Designing a minibinder against a VOC domain-containing protein

A phenylalanine sits among valines, an isoleucine and a methionine on the strands of this binding site, with acidic residues nearby. The target is a VOC domain-containing protein from Alphaproteobacteria, and the binder is a 74-residue minibinder.

Target sequence: MIYQVTANLAVDRIEPSIAFFEKVGFEVSVQVPEDDHIGFAILVHGSNQVMLQTRTCLIADDAAFAAAAATGPVMLFITVPSLADIVAKLEGQTIILKERETFYGAKEVTYSEPGGHFVTFAEFAEQETE

Starting binder: QSAKAYIEDKKLVIEMEKGSPMSELIALLFKYGPELDAIVKSEDETPKDGGFFTSKSGFTKDGIFRLILTLELQ

Backbone model:
């Protein structure tokens, strides 16, 4: 039995990543300072959570995290009711994969968020529930 | 033992010494967050959007980072 899964994204600076996620409706729930900037944050949208932590803060938590802090990006897959709305809200952000349709009717676009992680937003055709 | 938590007046209070690992903060949030949610639901209301916390933070005169979490209600 699993109760919850929450990603913790290691970044060099949190504030630019906060700005990216806020544009699509996340809100900062928790923030903890590190020197003159944020060292750790929890972002929330409904029941969904994403954590952000600076690499320096993560390594300071425990030296065992040094390898994790040095590894490559996390890839998030986020389902949304309107991809067009997301694209409008993220105008000017770095697109890695331009909008495409999949064989099952989903529309997807993938961004590189400022912390270097990848975020795919997907709009699925509305499904009938029976 | 660098972080402590307690619930007071429907608020979750987390106190951390400067430099405390975020793993301790995360653990306390997952331990006490659901308890606060349950208290709020048992006493009156529906939490906003599946349980959204707003926070206030600051340092005490002794240098303790204090985080006060309030569960938003509809």
């Amino acid at each position: 039995m699993i109760y919850q899964v929450t990603a913790n994204l290691a970044v060099d600076r949190i504030e630019p990543s906060i700005a990216f996620f806020e544009k699509v409706g996340f809100e900062v729930s928790v923030q903890v300072p590190e020197d003159d900037h944020i060292g750790f944050a929890i972002l929330v949208h409904g029941s969904n959570q994403v954590m952000l932590q600076t690499r320096t803060c993560l390594i300071a938590d425990d030296a065992a995290f040094a390898a994790a802090a040095a590894t490559g990006p996390v890839m998030l897959f986020i389902t949304v009711p309107s991809l067009a709305d997301i694209v409008a809200k993220l105008e000017g952000q770095t697109i890695i994969l331009k909008e495409r349709e999949t064989f099952y009717g989903a529309k997807e676009v993938t961004y590189s968020e400022p912390g270097g992680h990848f975020v795919t937003f997907a709009e699925f055709a509305e499904q009938e529930t029976e | 033992q660098s972080a402590k938590a307690y619930i007071e007046d429907k608020k979750l209070v987390i106190e951390m010494e400067k430099g405390s690992p975020m793993s301790e903060l995360i653990a306390l949030l997952f331990k006490y967050g659901p308890e606060l949610d349950a208290i709020v639901k048992s006493e009156d209301e529906t939490p906003k959007d599946g349980g959204f916390f707003t926070s206030k933070s600051g340092f005490t005169k002794d240098g303790i980072f204090r985080l006060i979490l309030t569960l938003e209600l509809q």

All structures and outcomes here are computed predictions, untested by experiment. Each trial makes one or more swaps in the current lead, meaning the best binder so far, beginning with the starting design.

1. Binder Leu25, in helix 1, rests against target Phe40, while Asp49, in a loop, grazes target Gly46 and Ser47. How would L25E/D49E change engagement with the target? Prediction: It weakens engagement. The variant has no reliable modelled pose. Putting a charge against an aromatic ring is a plausible cause, though the two swaps cannot be separated.

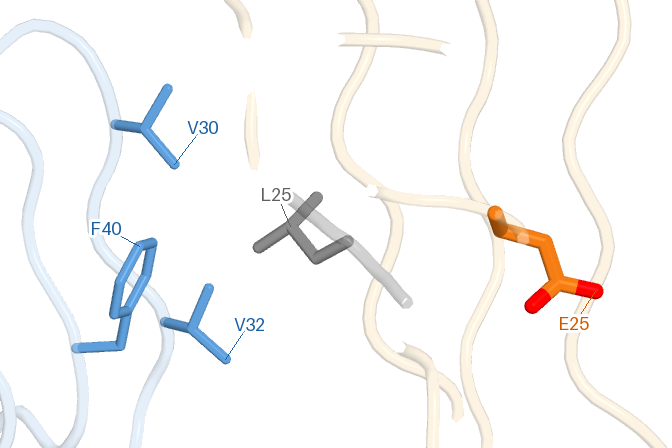
L25E laid onto the earlier pose near target Val30, Val32 and Phe40, with the old side chain gray, the new one orange and target residues blue. In every panel, a dashed line is a polar contact in that particular model; some don't hold up in repeat predictions, and the text doesn't count them.

2. Next along the binder's helix, Ile26 contacts target Phe40 and Met51. Is I26W worth making? Prediction: Probably not; binding is expected to fall. No convincing placement emerges for this binder. Tryptophan is hydrophobic too, but its double ring may be too bulky for the space.

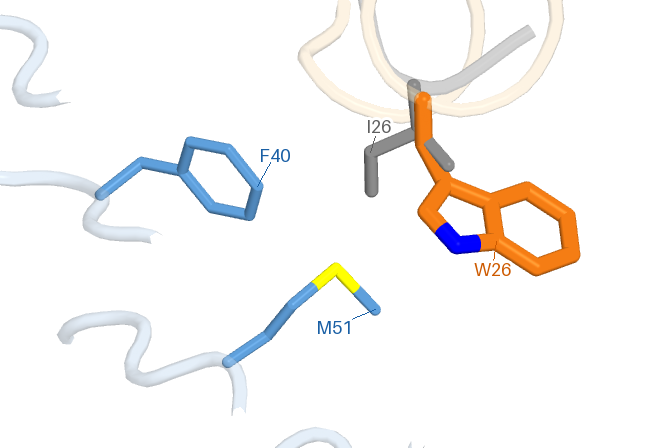
I26W beside target Phe40 and Met51.

3. Binder Ile26 still meets target Phe40 and Met51, and Phe65, on strand 4, lies against target Val32 and Pro33. Could I26P/F65L weaken the interaction? Prediction: Unlikely; it should stay similar. Leu65 keeps both partners, while Pro26 keeps only Met51. Small gains elsewhere, including binder Phe30 against target Tyr3, may compensate. The starting design remains the current lead.

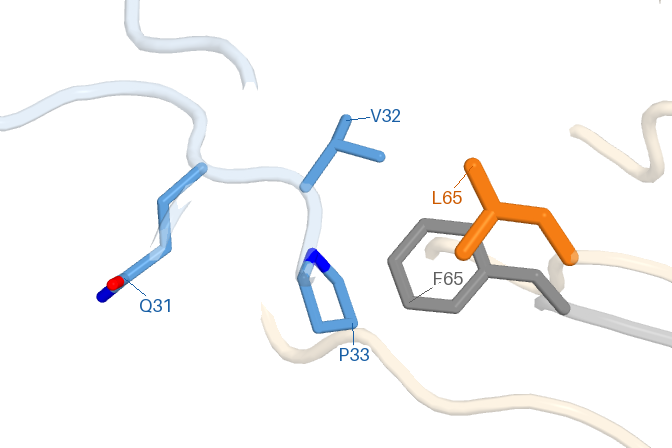
F65L beside target Gln31, Val32 and Pro33.

4. Binder Met22, in helix 1, nestles among target Val32, Phe40, Gln53 and Asp61, and its backbone hydrogen-bonds to that aspartate. Is the M22Y version a better binder than the current lead? Prediction: No, it is a poorer one. Its pose is uncertain. A rigid ring probably cannot follow the contours that flexible methionine fits.

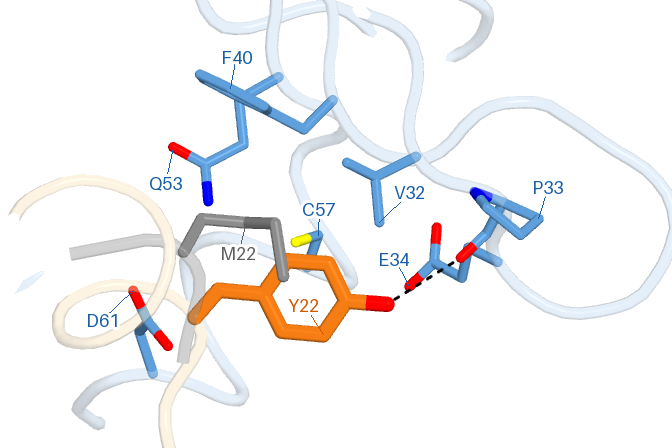
M22Y among target residues including Val32, Phe40, Gln53 and Asp61.

5. Binder Leu25 and Ile26 share target Phe40, with Ile26 also reaching Met51, while Leu69 on binder strand 4 brushes target Ser29 and Val30. Any binding benefit from L25F/I26V/L69F? Prediction: None; the set is a liability. The binder cannot be placed with confidence. All three swaps preserve hydrophobic character, which suggests that shape matters as well.

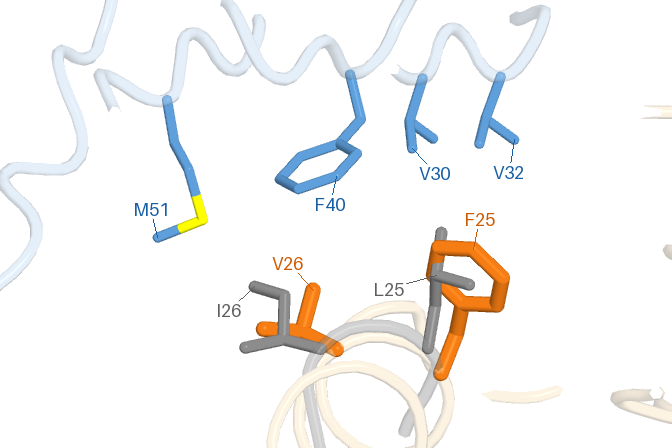
L25F/I26V beside target Val30, Val32, Phe40 and Met51.

6. Binder loop residues Gly50 and Glu72 make no lasting contact with the target. How would G50P/E72R change engagement? Prediction: It strengthens engagement. Arg72 forms a salt bridge with target Glu27 and a hydrogen bond to the backbone of target Val28. Pro50 only skims the surface, but binder Asp49 now meets target Gly46, and the backbone of binder Gly51 hydrogen-bonds to target Ser29. Matching charges, a stiffer loop or both could be responsible. Both swaps are carried forward.

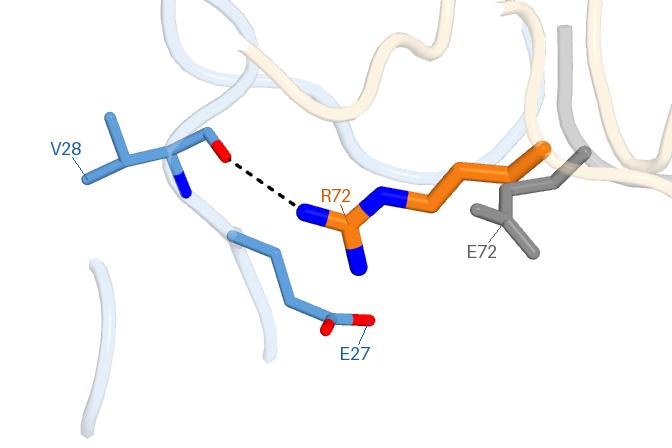
E72R beside target Glu27 and Val28.

7. The binder's new Pro50 lightly touches target Gly46 and Gln49. Is P50H worth a try? Prediction: Probably not; binding should drop. His50 finds no steady partner, the neighbouring Asp49 and Gly51 contacts disappear, and Arg72 loses its bond to target Val28. This suggests that proline helps by shaping the loop.

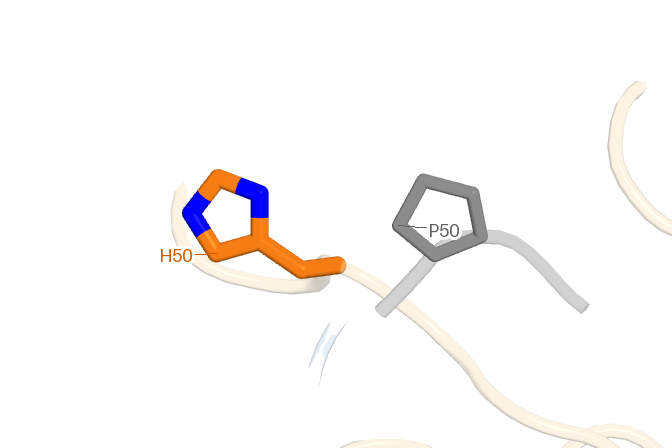
P50H, with the old binder laid onto the new pose.

8. Binder Leu29, in helix 1, only just reaches target Val30 and Ile42. Could L29I weaken the interaction? Prediction: Unlikely; it should strengthen it. Ile29 settles against target Ile42. Binder Leu25 gains target Val32, Phe30 gains target Thr6, and Ser55 hydrogen-bonds to the backbone of target Gln31, although Ile26 leaves target Met51. Branching closer to the backbone seems to seat the helix better. The swap joins the current lead.

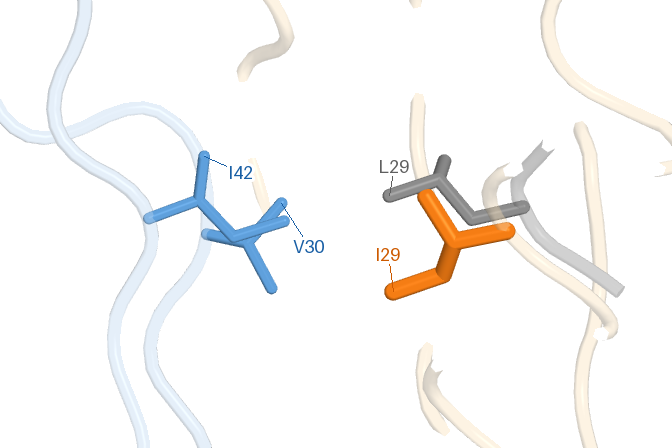
L29I beside target Val30 and Ile42.

9. Binder Glu15, on strand 2, has no steady target contact, Ile26 touches target Phe40, and loop residue Phe52 covers target Glu27, Ser29 and Val44. Does E15I/I26K/F52K make a better binder than the current lead? Prediction: No, a poorer one. Lys26 lies along target Phe40 and Met51, while Lys52 meets target Val44, Ser47 and Gln49. Burying charges on hydrophobic surface may cost more than these contacts return.

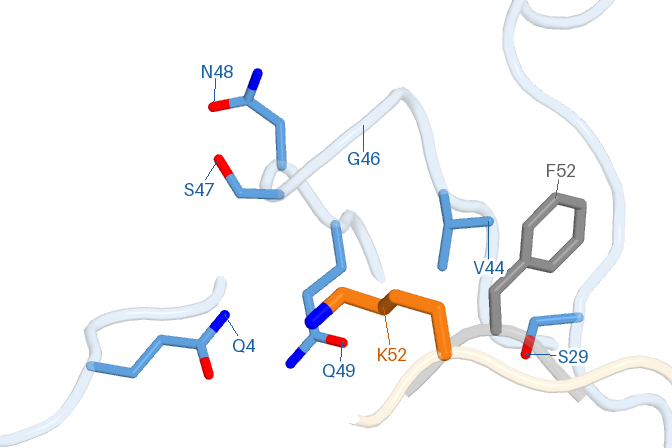
F52K near target residues including Ser29, Val44, Ser47 and Gln49.

10. Binder Phe53, on strand 3, hydrogen-bonds through its backbone to target Ser29. Any binding benefit from F53W? Prediction: None; it is a serious liability. Trp53 keeps the bond and adds contact with target Val30, but binder Ile29 loses target Ile42, and Phe52 loses target Ser29. The larger ring may gain its contact by displacing its neighbours.

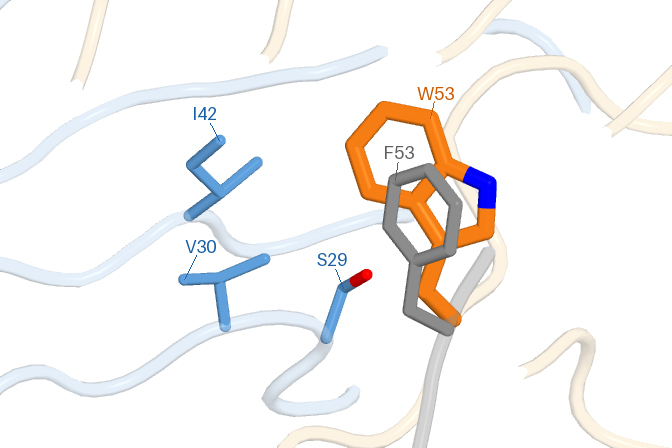
F53W beside target Ser29, Val30 and Ile42.

11. Binder Phe53 has its backbone bond to target Ser29, whereas Asp37 in helix 1 and Phe59 on strand 3 have no steady partners in the current lead. How would D37E/F53Y/F59Y change engagement? Prediction: It strengthens engagement. Tyr53 keeps the bond and reaches target Val30 without the losses seen with tryptophan. Glu37 and Tyr59 make no lasting contact, so Tyr53 is a plausible contributor, but its effect is not isolated. All three swaps are kept.

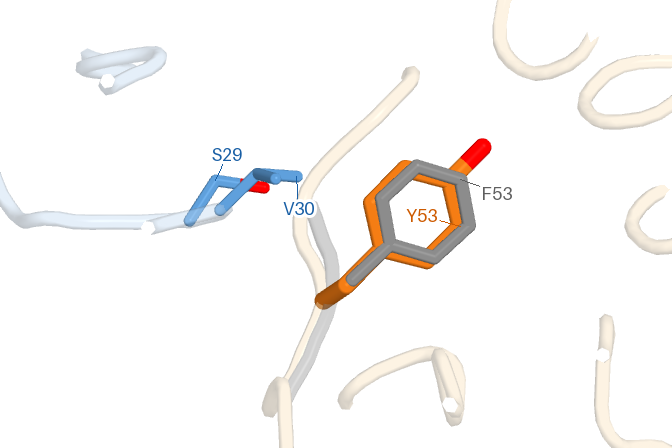
F53Y beside target Ser29 and Val30.

12. Binder Ile29 now sits against target Val30 and Ile42, Asp49 meets target Gly46, and Pro50 skims the surface around that glycine. Is I29M/D49E/P50K worth it? Prediction: Probably not; binding is expected to fall. Met29 and Glu49 keep the same partners, and Lys50 grazes target Gln49. However, binder Ser23 loses its hydrogen bonds to target Asp61, and Leu25 leaves target Val32, perhaps because the helix sits differently.

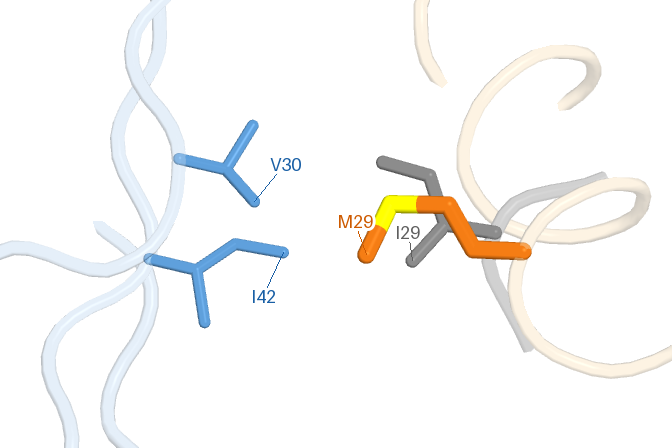
I29M beside target Val30 and Ile42.

13. Binder Glu8, on strand 1, has no regular target partner, while Phe52 spans target Glu27, Ser29 and Val44. Could E8K/F52P weaken the interaction? Prediction: Yes, it likely weakens it greatly. Pro52 scarcely reaches Ser29 and Val44, and binder Pro21 and Phe30 lose target Asp61 and Thr6, respectively. Losing the broad aromatic face is a likely cause, though E8K may contribute.

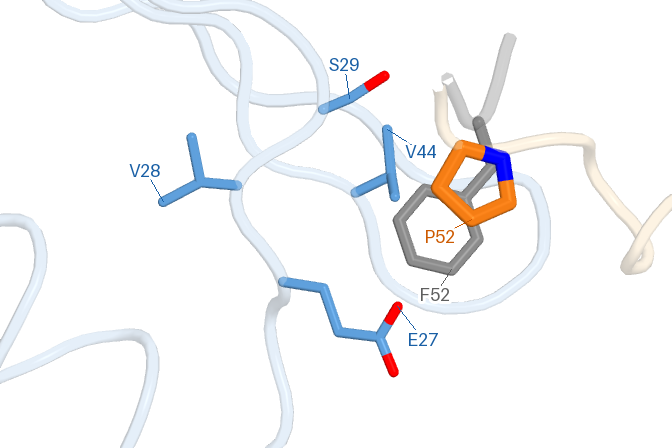
F52P beside target Glu27, Val28, Ser29 and Val44.

14. In the binder's loop, Pro50 brushes the area around target Gly46, Gly51 bonds to target Ser29, and Phe52 covers target Glu27, Ser29 and Val44. Is the P50G/G51S/F52K version the better binder? Prediction: No, it is far poorer. Gly50 gains a backbone hydrogen bond with target Gly46, and Lys52 a salt bridge with target Glu27, but Ser51 lacks the bond to Ser29. The new polar links apparently cannot replace the loop's shape and aromatic packing.

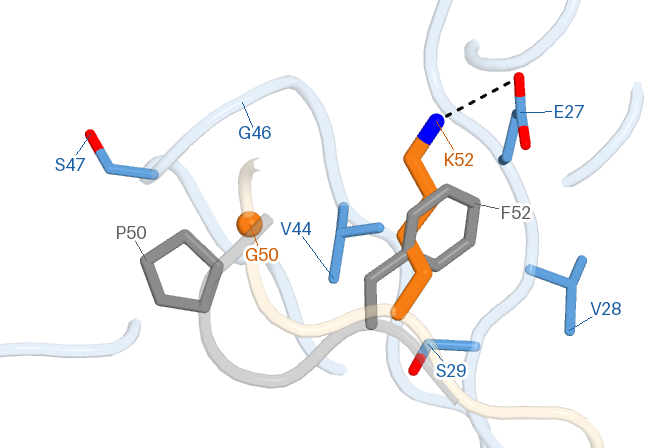
P50G/F52K near target residues including Glu27, Ser29, Val44 and Gly46.

15. Binder Gly51 uses its backbone to hydrogen-bond to target Ser29. Any binding benefit from G51V alone? Prediction: None; it does substantial harm. Val51 has no steady contact, and binder Asp49, Tyr53 and Arg72 each lose an interaction. The loop probably needs glycine's small size or backbone freedom, which would also explain why serine loses the same bond.

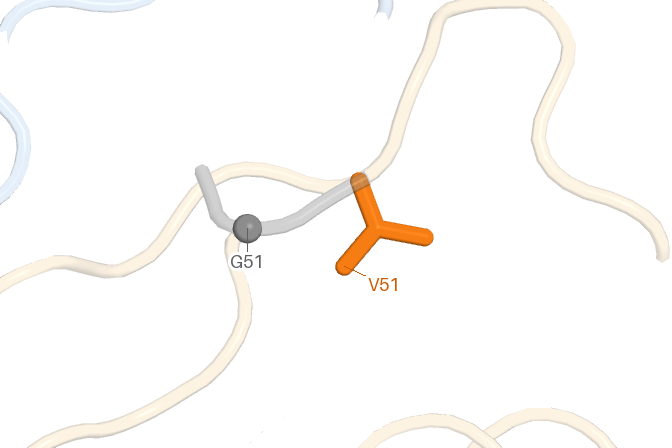
G51V, with the old binder laid onto the new pose.

16. Binder Asp49 touches target Gly46, Phe52 lies over target Glu27, Ser29 and Val44, and Tyr53 engages target Ser29 and Val30. How would D49E/F52V/Y53W change engagement? Prediction: It weakens engagement sharply. There is no dependable pose from which to read contacts, but the result agrees with earlier trials that remove Phe52 or introduce Trp53.

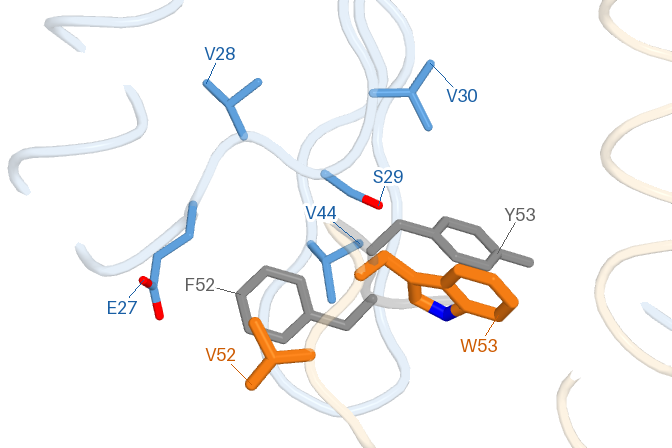
F52V/Y53W laid onto the earlier pose, near target Glu27, Val28, Ser29, Val30 and Val44.

17. Binder Ile26 leans on target Phe40. Is I26V, which trims a single carbon, worth making? Prediction: Probably not; binding should decline. Val26 still meets Phe40, but the pose shifts. Binder Met22 gains packing with target Gln53 and Asp61, while Ser23 loses its bonds to that aspartate and Leu25 loses target Val32. Isoleucine may help position the helix, although the neutral I26P/F65L result shows that it is not the only workable choice.

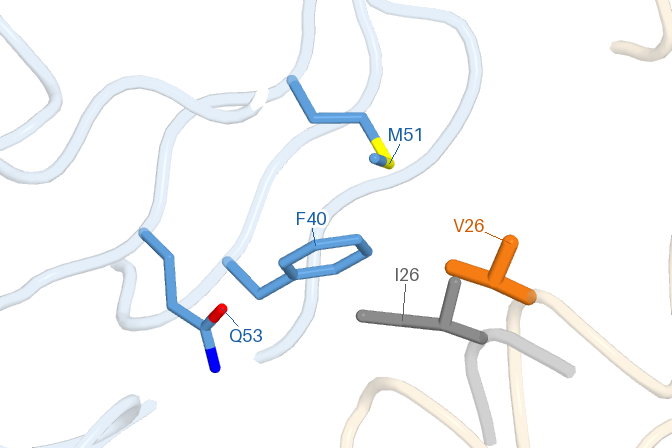
I26V beside target Phe40, Met51 and Gln53.

The best design overall comes from trial 11 and carries L29I/D37E/G50P/F53Y/F59Y/E72R. It is predicted to bind far better than the starting design, and its interface is modelled with confidence.

Final binder: QSAKAYIEDKKLVIEMEKGSPMSELIALIFKYGPELEAIVKSEDETPKDPGFYTSKSGYTKDGIFRLILTLRLQ

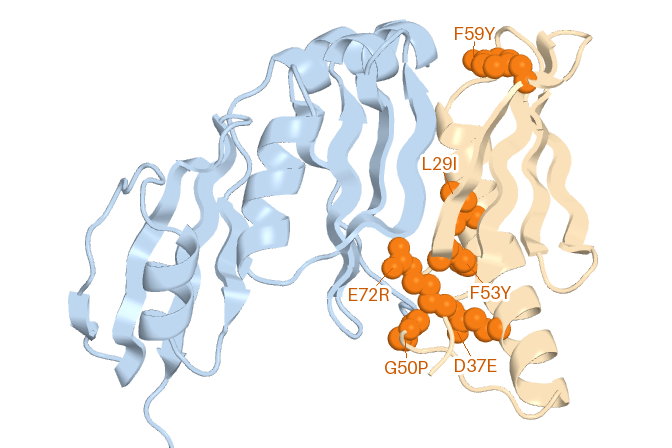
The final complex, with the target pale blue, the binder pale orange and the side chains that differ from the start as orange spheres.

The predictions favor a binder whose helix brings closely fitted, mostly aliphatic side chains to the target's hydrophobic strands. Binder Met22, Leu25 and Ile26 gather around target Phe40, and Ile29 covers target Val30 and Ile42. At the start of that helix, Met22 and Ser23 offer hydrogen bonds to target Asp61. Binder Phe65 and Leu69 extend the packing over target Val30, Val32 and Pro33.

Around target Ser29, the predictions favor a binder loop with rigid Pro50, small Gly51 and aromatic Phe52. Binder Tyr53 against target Val30 and Arg72 at the backbone of target Val28 also belong to the preferred design, though each arrives with other swaps. The models argue against tryptophan at binder positions 26 and 53, tyrosine at 22, valine at 26, and replacing Pro50, Gly51 or Phe52. Combinations that put a charge against target Phe40 also fare poorly. A new contact is best judged together with the contacts it disturbs.